User: How does a nanobody grip a site made largely of loops, where water-loving carboxylates lie beside small hydrophobic patches? The target is D-glycero-beta-D-manno-heptose-1,7-bisphosphate 7-phosphatase from Mesorhizobium japonicum.

Target sequence: MADKTGTPHPLTEPGVWIERIGGRVFPPHLPALFLDRDGTINVDTDYPSDPAEIVLRPQMLPAIATANRAGIPVVVVTNQSGIARGYFGWSAFAAVNGRVLELLREEGVFVDMVLACAYHEAGVGPLAIPDHPMRKPNPGMLVEAGKRLALDLQRSLIVGDKLADMQAGKRAGLAQGWLVDGEAAVQPGFAIRPLRDSSELGDLLAAIETLGRDNRS

Starting nanobody: QVQLVESGGALVQPGGSLRLSCAASGFTVSTAFNRWYRQAPGKEREWVAGISRIDGSTSYEDSVKGRFTISRDDARNTVYLQMNSLKPEDTAVYYCAAIIVIENWSWSSRKYWGQGTQVTVSS

Predicted structure:
Amino acid sequence: MADKTGTPHPLTEPGVWIERIGGRVFPPHLPALFLDRDGTINVDTDYPSDPAEIVLRPQMLPAIATANRAGIPVVVVTNQSGIARGYFGWSAFAAVNGRVLELLREEGVFVDMVLACAYHEAGVGPLAIPDHPMRKPNPGMLVEAGKRLALDLQRSLIVGDKLADMQAGKRAGLAQGWLVDGEAAVQPGFAIRPLRDSSELGDLLAAIETLGRDNRS
Amino acid sequence: QVQLVESGGALVQPGGSLRLSCAASGFTVSTAFNRWYRQAPGKEREWVAGISRIDGSTSYEDSVKGRFTISRDDARNTVYLQMNSLKPEDTAVYYCAAIIVIENWSWSSRKYWGQGTQVTVSS
């Protein structure tokens, strides 16, 4: 399905969007910063389908900026069940995605890849697939980004506002996740860290800087 | 304390017009994202139209473009949906909703619904 300019949407299958952003080239084995979109990068306004409703969450800008300066790929992984539910289509997603990317650029930051999964059990038609491998909490989007950018997932971080983000990170083999407005939790092989205030944001920035430093030796 | 009260739903013939009203209290409509939804029998509630707090721009679901107009009267703290050229397919309960962004450290939002108003398009 094409956007309003006639350019095909970057769908690898009917319910999966995978898009490289910008032209940065990365050596293999880098960690990545994985980000949820709604509730993490932008305010979650409940199935946003209108680019005019996008409001960035300003506290995520320093994290993206730190990753950009450290040469670390930034990868957006977003569940978009509104498409399977029939609330909006890929063209509306494309418009919202474009607006998010535009607002980030205006702030002097950028992401390197966007993955979205529309499949959901509550849908109608061919996207009504329960527990799809690409839908968080399943790790498929993170694993796919890891393949495309040759990432070291074990060193990578995920930030999200839902437990499904943390579980996707754990199942993809990440060492830790950061849960917006959440609580710390210990799981076998995976730490969940809270992100509730400026001090905890500072801890996240330090973790990203450490990943960048370790790459240069 | 936040309240949304819809009115204006009625039985109308195909080709007719209705204006729905959504009177708001406990917040100022210009500071929220305001939306209209509808739910036809046996279907999921679907988004119909929205008006942005950022710039007042409007947006519409494809099947209503050119027929429906969302607007906002800040002085009356009321959101409207003008529905023209009504079709039997427009028969539904219409709901207004407001999404209020809470500009604290979290930057979260809350969504509030009206009670719904029935629109029936039938000869």
């Amino acid at each position: 399905m094409a956007d309003k300019t006639g350019t095909p949407h970057p769908l690898t299958e009917p319910g999966v969007w995978i898009e490289r952003i910008g032209g940065r080239v990365f050596p293999p084995h880098l960690p990545a910063l994985f980000l949820d979109r709604d509730g993490t990068i932008n305010v979650d306004t409940d199935y946003p389908s209108d680019p005019a409703e996008i409001v960035l969450r300003p506290q995520m800008l320093p994290a993206i900026a730190t990753a950009n300066r450290a040469g670390i790929p930034v990868v957006v992984v977003t569940n978009q069940s509104g498409i399977a539910r029939g609330y909006f289509g890929w063209s509306a997603f494309a418009a919202v995605n474009g607006r998010v990317l535009e607002l980030l650029r205006e702030e002097g930051v950028f992401v390197d890849m966007v993955l979205a999964c529309a499949y959901h059990e509550a849908g109608v038609g061919p996207l009504a697939i329960p527990d799809h491998p690409m839908r968080k909490p399943n790790p498929g989007m993170l694993v796919e980004a890891g393949k495309r950018l040759a990432l070291d997932l074990q060193r990578s971080l995920i930030v999200g506002d839902k437990l499904a983000d943390m579980q996707a990170g754990k199942r993809a083999g990440l060492a830790q996740g950061w849960l917006v407005d959440g609580e710390a939790a210990v799981q076998p092989g995976f730490a969940i860290r809270p992100l509730r205030d400026s001090s905890e944001l500072g801890d996240l920035l330090a973790a990203i800087e450490t990943l960048g430093r370790d790459n240069r030796s | 304390q936040v309240q949304l009260v819809e009115s204006g739903g009625a039985l109308v013939q195909p080709g007719g017009s209705l204006r729905l009203s959504c009177a708001a209290s406990g917040f100022t409509v210009s500071t929220a994202f305001n939306r209209w939804y509808r739910q036809a029998p046996g279907k999921e509630r679907e988004w119909v139209a929205g008006i942005s707090r950022i710039d007042g721009s409007t947006s519409y679901e494809d099947s209503v473009k050119g027929r429906f107009t969302i607007s906002r009267d800040d002085a009356r703290n009321t959101v409207y949906l003008q529905m023209n050229s009504l079709k039997p397919e427009d028969t539904a309960v219409y709901y207004c909703a407001a999404i209020i962004v809470i500009e604290n450290w979290s930057w979260s939002s809350r969504k509030y619904w009206g009670q719904g108003t029935q629109v029936t398009v039938s000869s």

Advisor: It has to make up for the water it strips from polar groups while fitting the nonpolar surface. All structures and binding effects here are computed predictions, not measurements. Each trial is built on and compared with the incumbent, the best design so far. Numbering is sequential along each chain, with no antibody scheme.

User: The binder's W105, in CDR3, lies against target Q59, L195, R196, D197 and L201. Is binding better after W105F, or not?

Advisor: Not. It's predicted to be worse. Phenylalanine keeps a backbone hydrogen bond to target Q59 and reaches S198, but loses L195. The smaller ring probably covers this patch less fully.

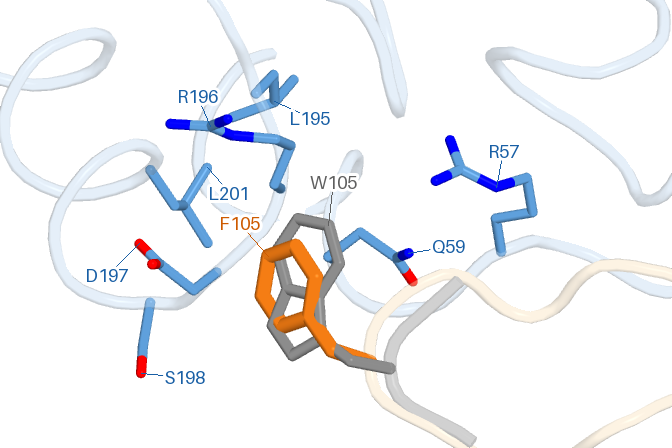
W105F beside target R57, Q59, L195, R196, D197, S198 and L201, with the old side chain gray, the new one orange and target residues blue. Each close-up shows one of several predicted models, with close polar atoms joined by dashes; the text counts only contacts that most of the models share.

User: S52, in CDR2, touches target A52 and hydrogen-bonds to its backbone. True or false: S52L would boost affinity.

Advisor: False; predicted affinity drops sharply. No reliable binding arrangement emerges. Leucine may be too bulky and greasy for this close polar contact.

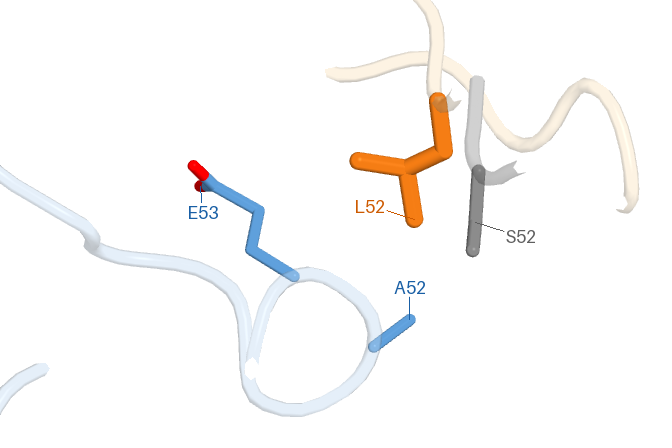
S52L with target A52 and E53.

User: The binder's R35, in CDR1, forms a salt bridge with target E53 and hydrogen-bonds to the backbone of T45 and D46. Does R35Y make this a better binder?

Advisor: No, a far worse one in the prediction, with its placement uncertain. Tyrosine presumably cannot replace a positive group that serves both a carboxylate and backbone carbonyls.

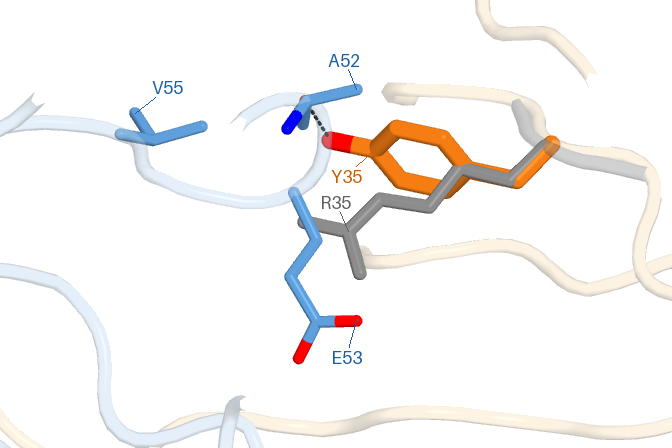
R35Y, with the old binder laid onto the new pose, and target A52, E53 and V55.

User: F33, in CDR1, rests on target T45, E53 and V55, while S59, in CDR2, hydrogen-bonds to target D50. Would I regret ordering F33V+S59K?

Advisor: Probably; modelled binding gets worse, and the new contacts are unclear. Losing either the ring's coverage or the serine's hydrogen bond could be responsible.

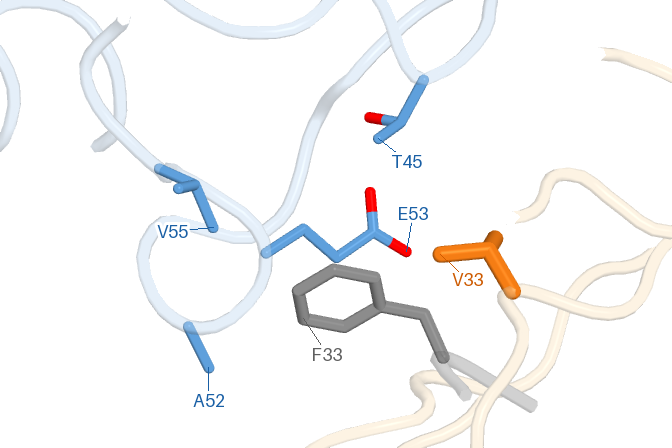
F33V with target T45, A52, E53 and V55.

User: K111, in CDR3, makes a salt bridge with target D46. Classify K111Y as affinity-enhancing, affinity-reducing or neutral.

Advisor: Neutral, as predicted. Tyrosine lies against target D46 and hydrogen-bonds to its side chain and backbone, which may repay the lost charge pairing. The starting design remains the incumbent.

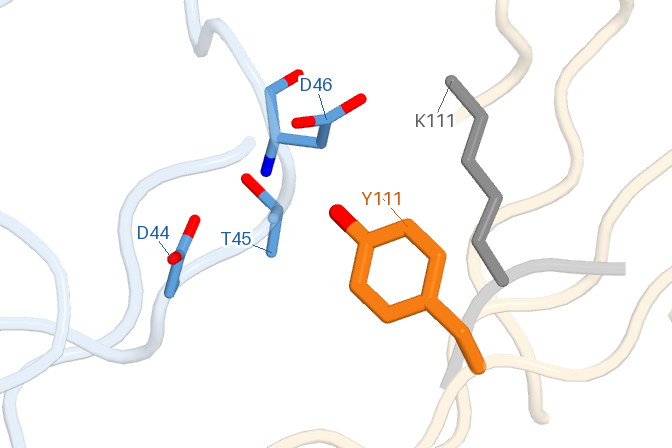
K111Y with target D44, T45 and D46.

User: The binder's S57 only grazes target A52, whereas its W105 covers the patch around target Q59 and R196. Is binding better after S57W+W105E, or not?

Advisor: Not better; predicted binding is about unchanged, and neither edit is kept. The glutamate finds no lasting partner, while the new tryptophan meets target S49 and hydrogen-bonds to D50. A gain at 57 may offset a loss at 105, but neither is isolated.

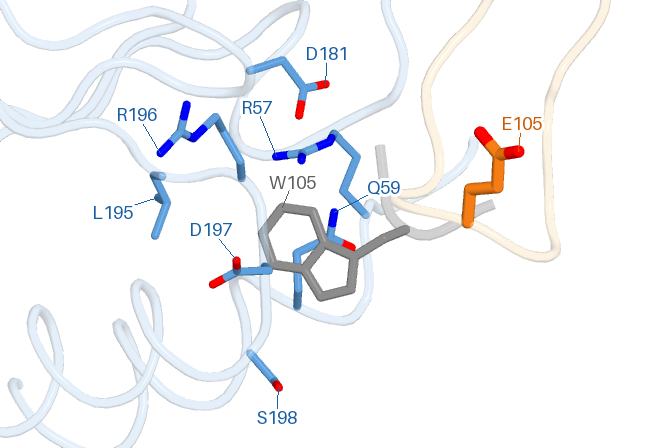
W105E with target R57, Q59, D181, L195, R196, D197 and S198.

User: In CDR3, V101 touches target V43, and S106 hydrogen-bonds to target D181 and, through its backbone, R57. True or false: V101I+S106L would boost affinity.

Advisor: True, predicted affinity rises greatly, and this becomes the incumbent. Isoleucine spans target V43 and V55. Leucine gives up the hydroxyl's bond but lies against target D181 and R196, and its backbone now bonds to Q59 as well as R57. Binder W47 also gains a backbone hydrogen bond to target Y87. Fuller packing is the likely benefit, with the credit belonging to the pair.

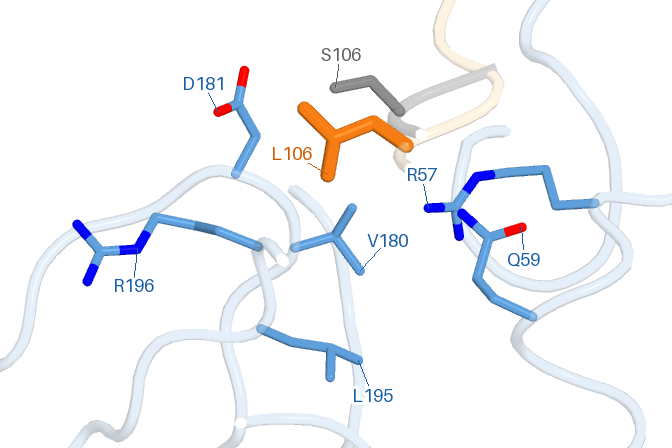
S106L with target R57, Q59, V180, D181, L195 and R196.

User: W107, in CDR3, sits on target V55 and P58. Does W107D make a better binder?

Advisor: No, it's predicted to be far worse, with no dependable pose. Aspartate likely fails because it puts a small, charged group on a nonpolar patch.

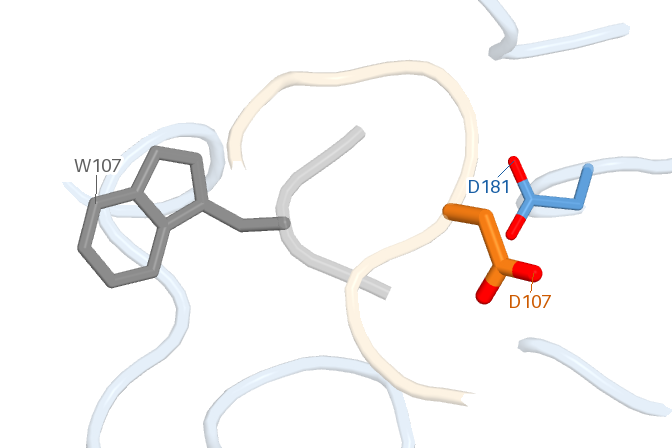
W107D, with the old binder laid onto the new pose, and target D181.

User: In this incumbent, S52 hydrogen-bonds to target E53. Is S52N something I'd regret ordering?

Advisor: Not really; expected binding is about the same, so serine stays. Asparagine touches target A52 and E53 and bonds to the A52 backbone, while binder W47 loses its bond to target Y87. These changes may cancel.

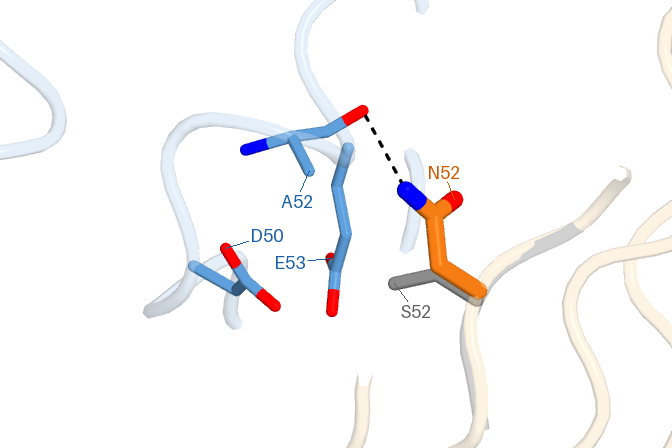
S52N with target D50, A52 and E53.

User: Binder W105 covers target Q59, L195 through S198, and L201, and binder K111 pairs with target D46. How would you classify W105F+K111R?

Advisor: Probably affinity-reducing, by the prediction. Arginine preserves the salt bridge, but phenylalanine misses target L195, and binder positions 105 and 106 lose their backbone bonds to target Q59. Given W105F alone, the smaller ring is the likelier cause.

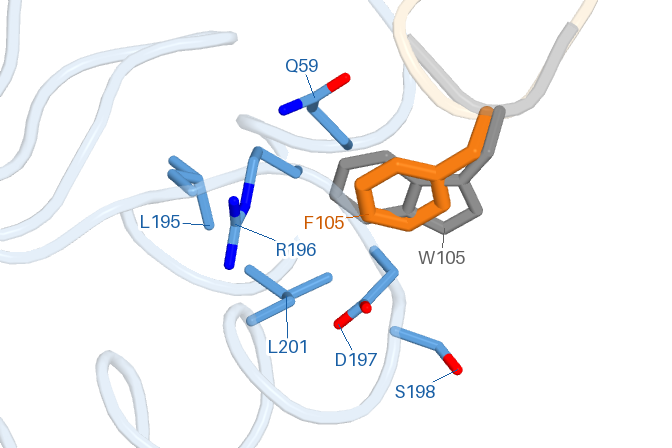
W105F with target Q59, L195, R196, D197, S198 and L201.

User: S52K+K111H replaces the binder's partners for target E53 and D46, respectively. Is binding better, or not?

Advisor: Not. It's computed to be much worse, and the binder cannot be placed reliably. Lysine may crowd position 52 despite the nearby acids, and mostly neutral histidine would weaken the charge pairing. Either could contribute.

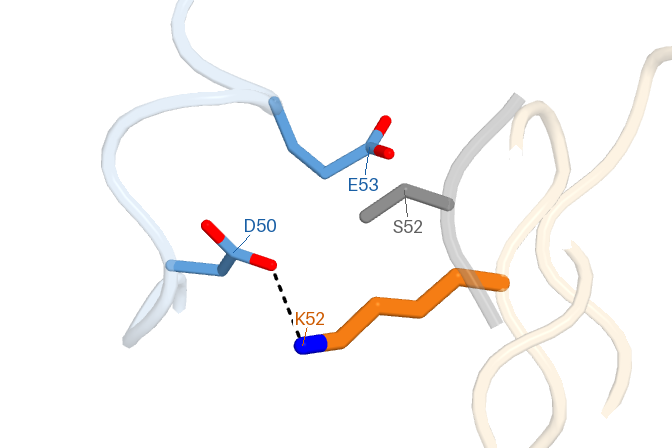
S52K with target D50 and E53.

User: S52G removes the hydroxyl that bonds to target E53. True or false: it would boost affinity.

Advisor: True, predicted affinity goes up slightly, and S52G joins the incumbent. Glycine only brushes target E53. Space may matter more here than the hydrogen bond, with asparagine tolerated because its polar contacts repay its bulk.

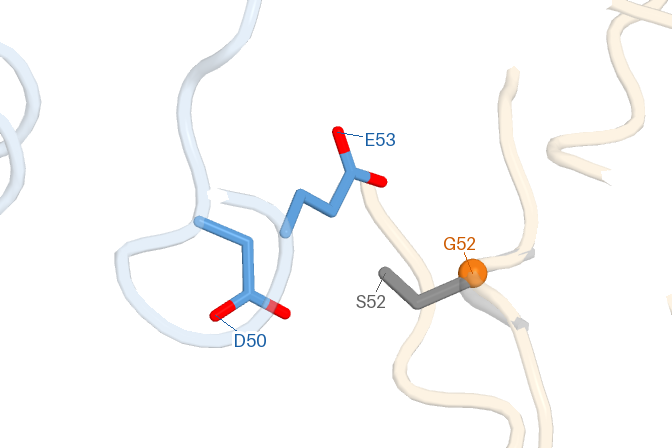
S52G with target D50 and E53.

User: S109, in CDR3, hydrogen-bonds to the backbone of target D44. Does S109K make a better binder?

Advisor: No, it's essentially no different in the prediction, and isn't kept. Lysine retains that bond and adds salt bridges to target D44 and D46. The cost of desolvating and immobilizing it may consume the gain.

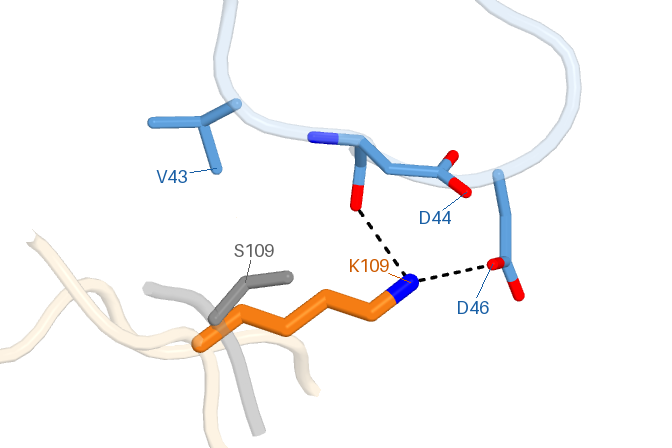
S109K with target V43, D44 and D46.

User: Binder W105 now contacts target Q59, R196, D197, S198 and L201. Would I regret ordering W105R?

Advisor: Probably; predicted binding gets far worse. Arginine hardly reaches target Q59, and binder I101 loses target V55. A new salt bridge from binder R110 to target D181 apparently cannot make up for the ring's packing.

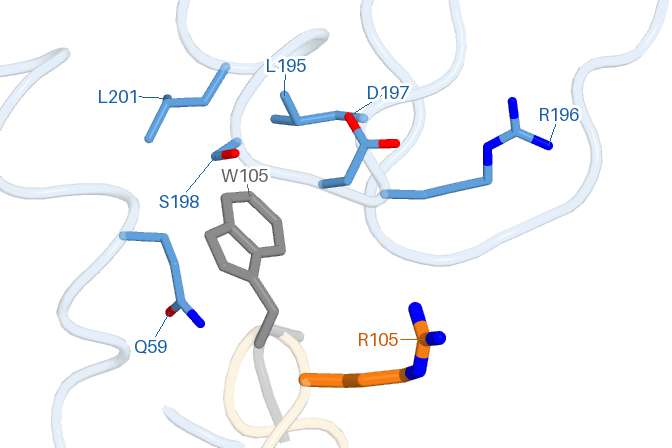
W105R with target Q59, L195, R196, D197, S198 and L201.

User: I54, in CDR2, has no persistent contact with the target. Is I54G affinity-enhancing, affinity-reducing or neutral?

Advisor: Affinity-enhancing, as modelled, so it is carried forward. Glycine has no lasting partner either, so the contacts don't explain the gain.

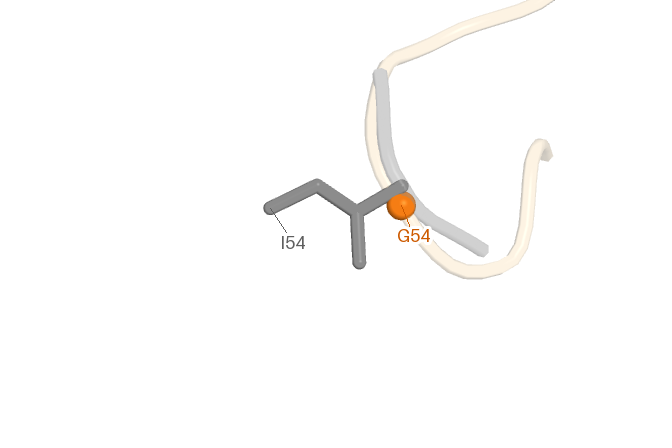
I54G, with no target residue close enough to draw.

User: W105K replaces the ring lying over target Q59, L195 through S198, and L201. Is binding better, or not?

Advisor: Not. It's predicted to be worse. Lysine holds only target D197, and binder W107 loses target V55. A flexible, charged chain seems a poor substitute for a broad ring.

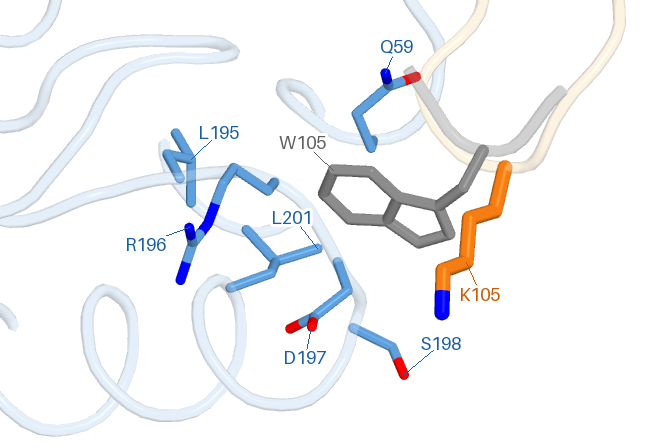
W105K with target Q59, L195, R196, D197, S198 and L201.

User: Besides covering that patch, binder W105 bonds through its backbone to target Q59. True or false: W105S would boost affinity.

Advisor: False; computed affinity goes down. Serine loses that bond and merely skims target Q59, R196, D197 and S198. This suggests that losing the ring is costly even when no charge is introduced.

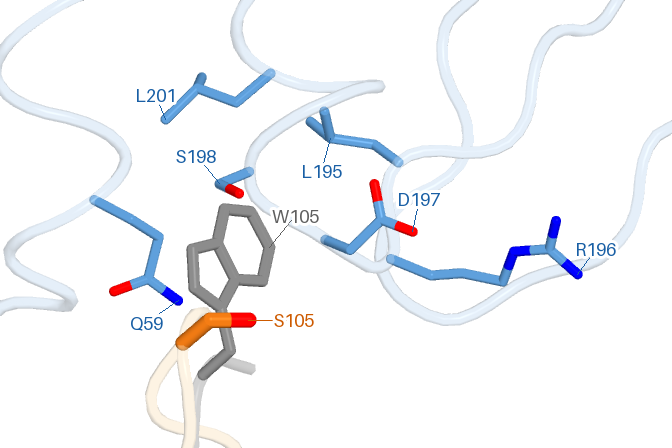
W105S with target Q59, L195, R196, D197, S198 and L201.

User: Binder R35 holds target E53 and the T45 backbone, while binder I101 rests on target V43 and V55. Does R35H+I101E make a better binder?

Advisor: No, a much worse one is predicted, with no trustworthy pose. The pair plausibly breaks a salt bridge and puts a charge against valines, though their shares cannot be separated.

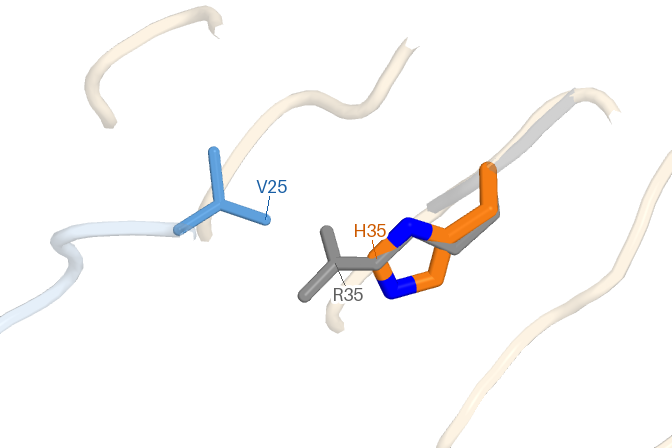
R35H, with the old binder laid onto the new pose, and target V25.

User: R35A alone trims away the side chain holding target E53 and the T45 backbone. Would I regret ordering it?

Advisor: Probably; expected binding falls steeply. Alanine makes no stable contact and the binder shifts: its F33 moves from target T45 to D50 and A52, and its Y37 loses a hydrogen bond to target D46. The arginine appears to set the binder's position.

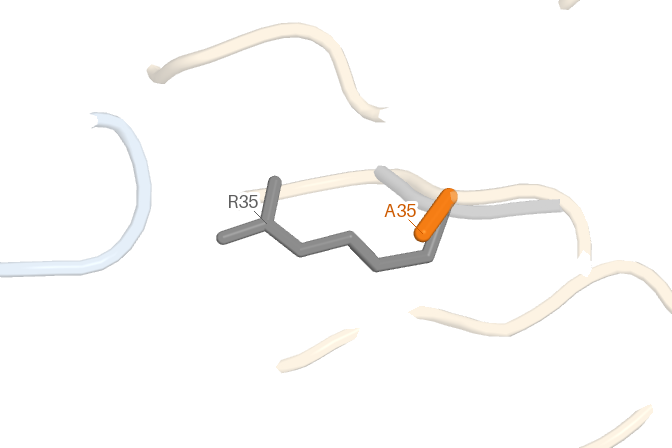
R35A, with the old binder laid onto the new pose and no target residue close enough to draw.

User: Which design ranks best overall?

Advisor: The one carrying S52G+I54G+V101I+S106L. It is predicted to bind far better than the start, and its interface is modelled with confidence.

Final sequence: QVQLVESGGALVQPGGSLRLSCAASGFTVSTAFNRWYRQAPGKEREWVAGIGRGDGSTSYEDSVKGRFTISRDDARNTVYLQMNSLKPEDTAVYYCAAIIIIENWLWSSRKYWGQGTQVTVSS

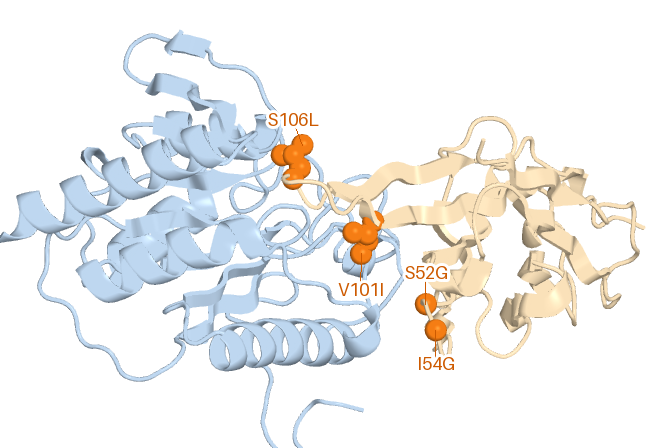
The final complex, with the target pale blue, the binder pale orange and side chains that differ from the start as orange spheres.

User: What does this target want from a binder?

Advisor: The predictions favor a positive anchor alongside broad nonpolar packing. On the binder, that means arginine at 35 for target E53 and the T45 backbone, tryptophan at 105 for the patch around target Q59 and R196, and tryptophan at 107 for target V55 and P58. Isoleucine at 101 and leucine at 106 are favored as a pair. In CDR2, glycine is preferred at 54 and, slightly, at 52.

Around that core, binder F33 covers target T45 and E53, binder K111 pairs with target D46, and the framework, including W47, rests on target Y87. Tyrosine at 111 or lysine at 109 is tolerated without a predicted gain.

The predictions argue against replacing binder R35, trading either CDR3 tryptophan for something smaller or charged, and putting leucine or possibly lysine at 52. Acidic as the site is, none of the edits that add positive charge improves predicted binding.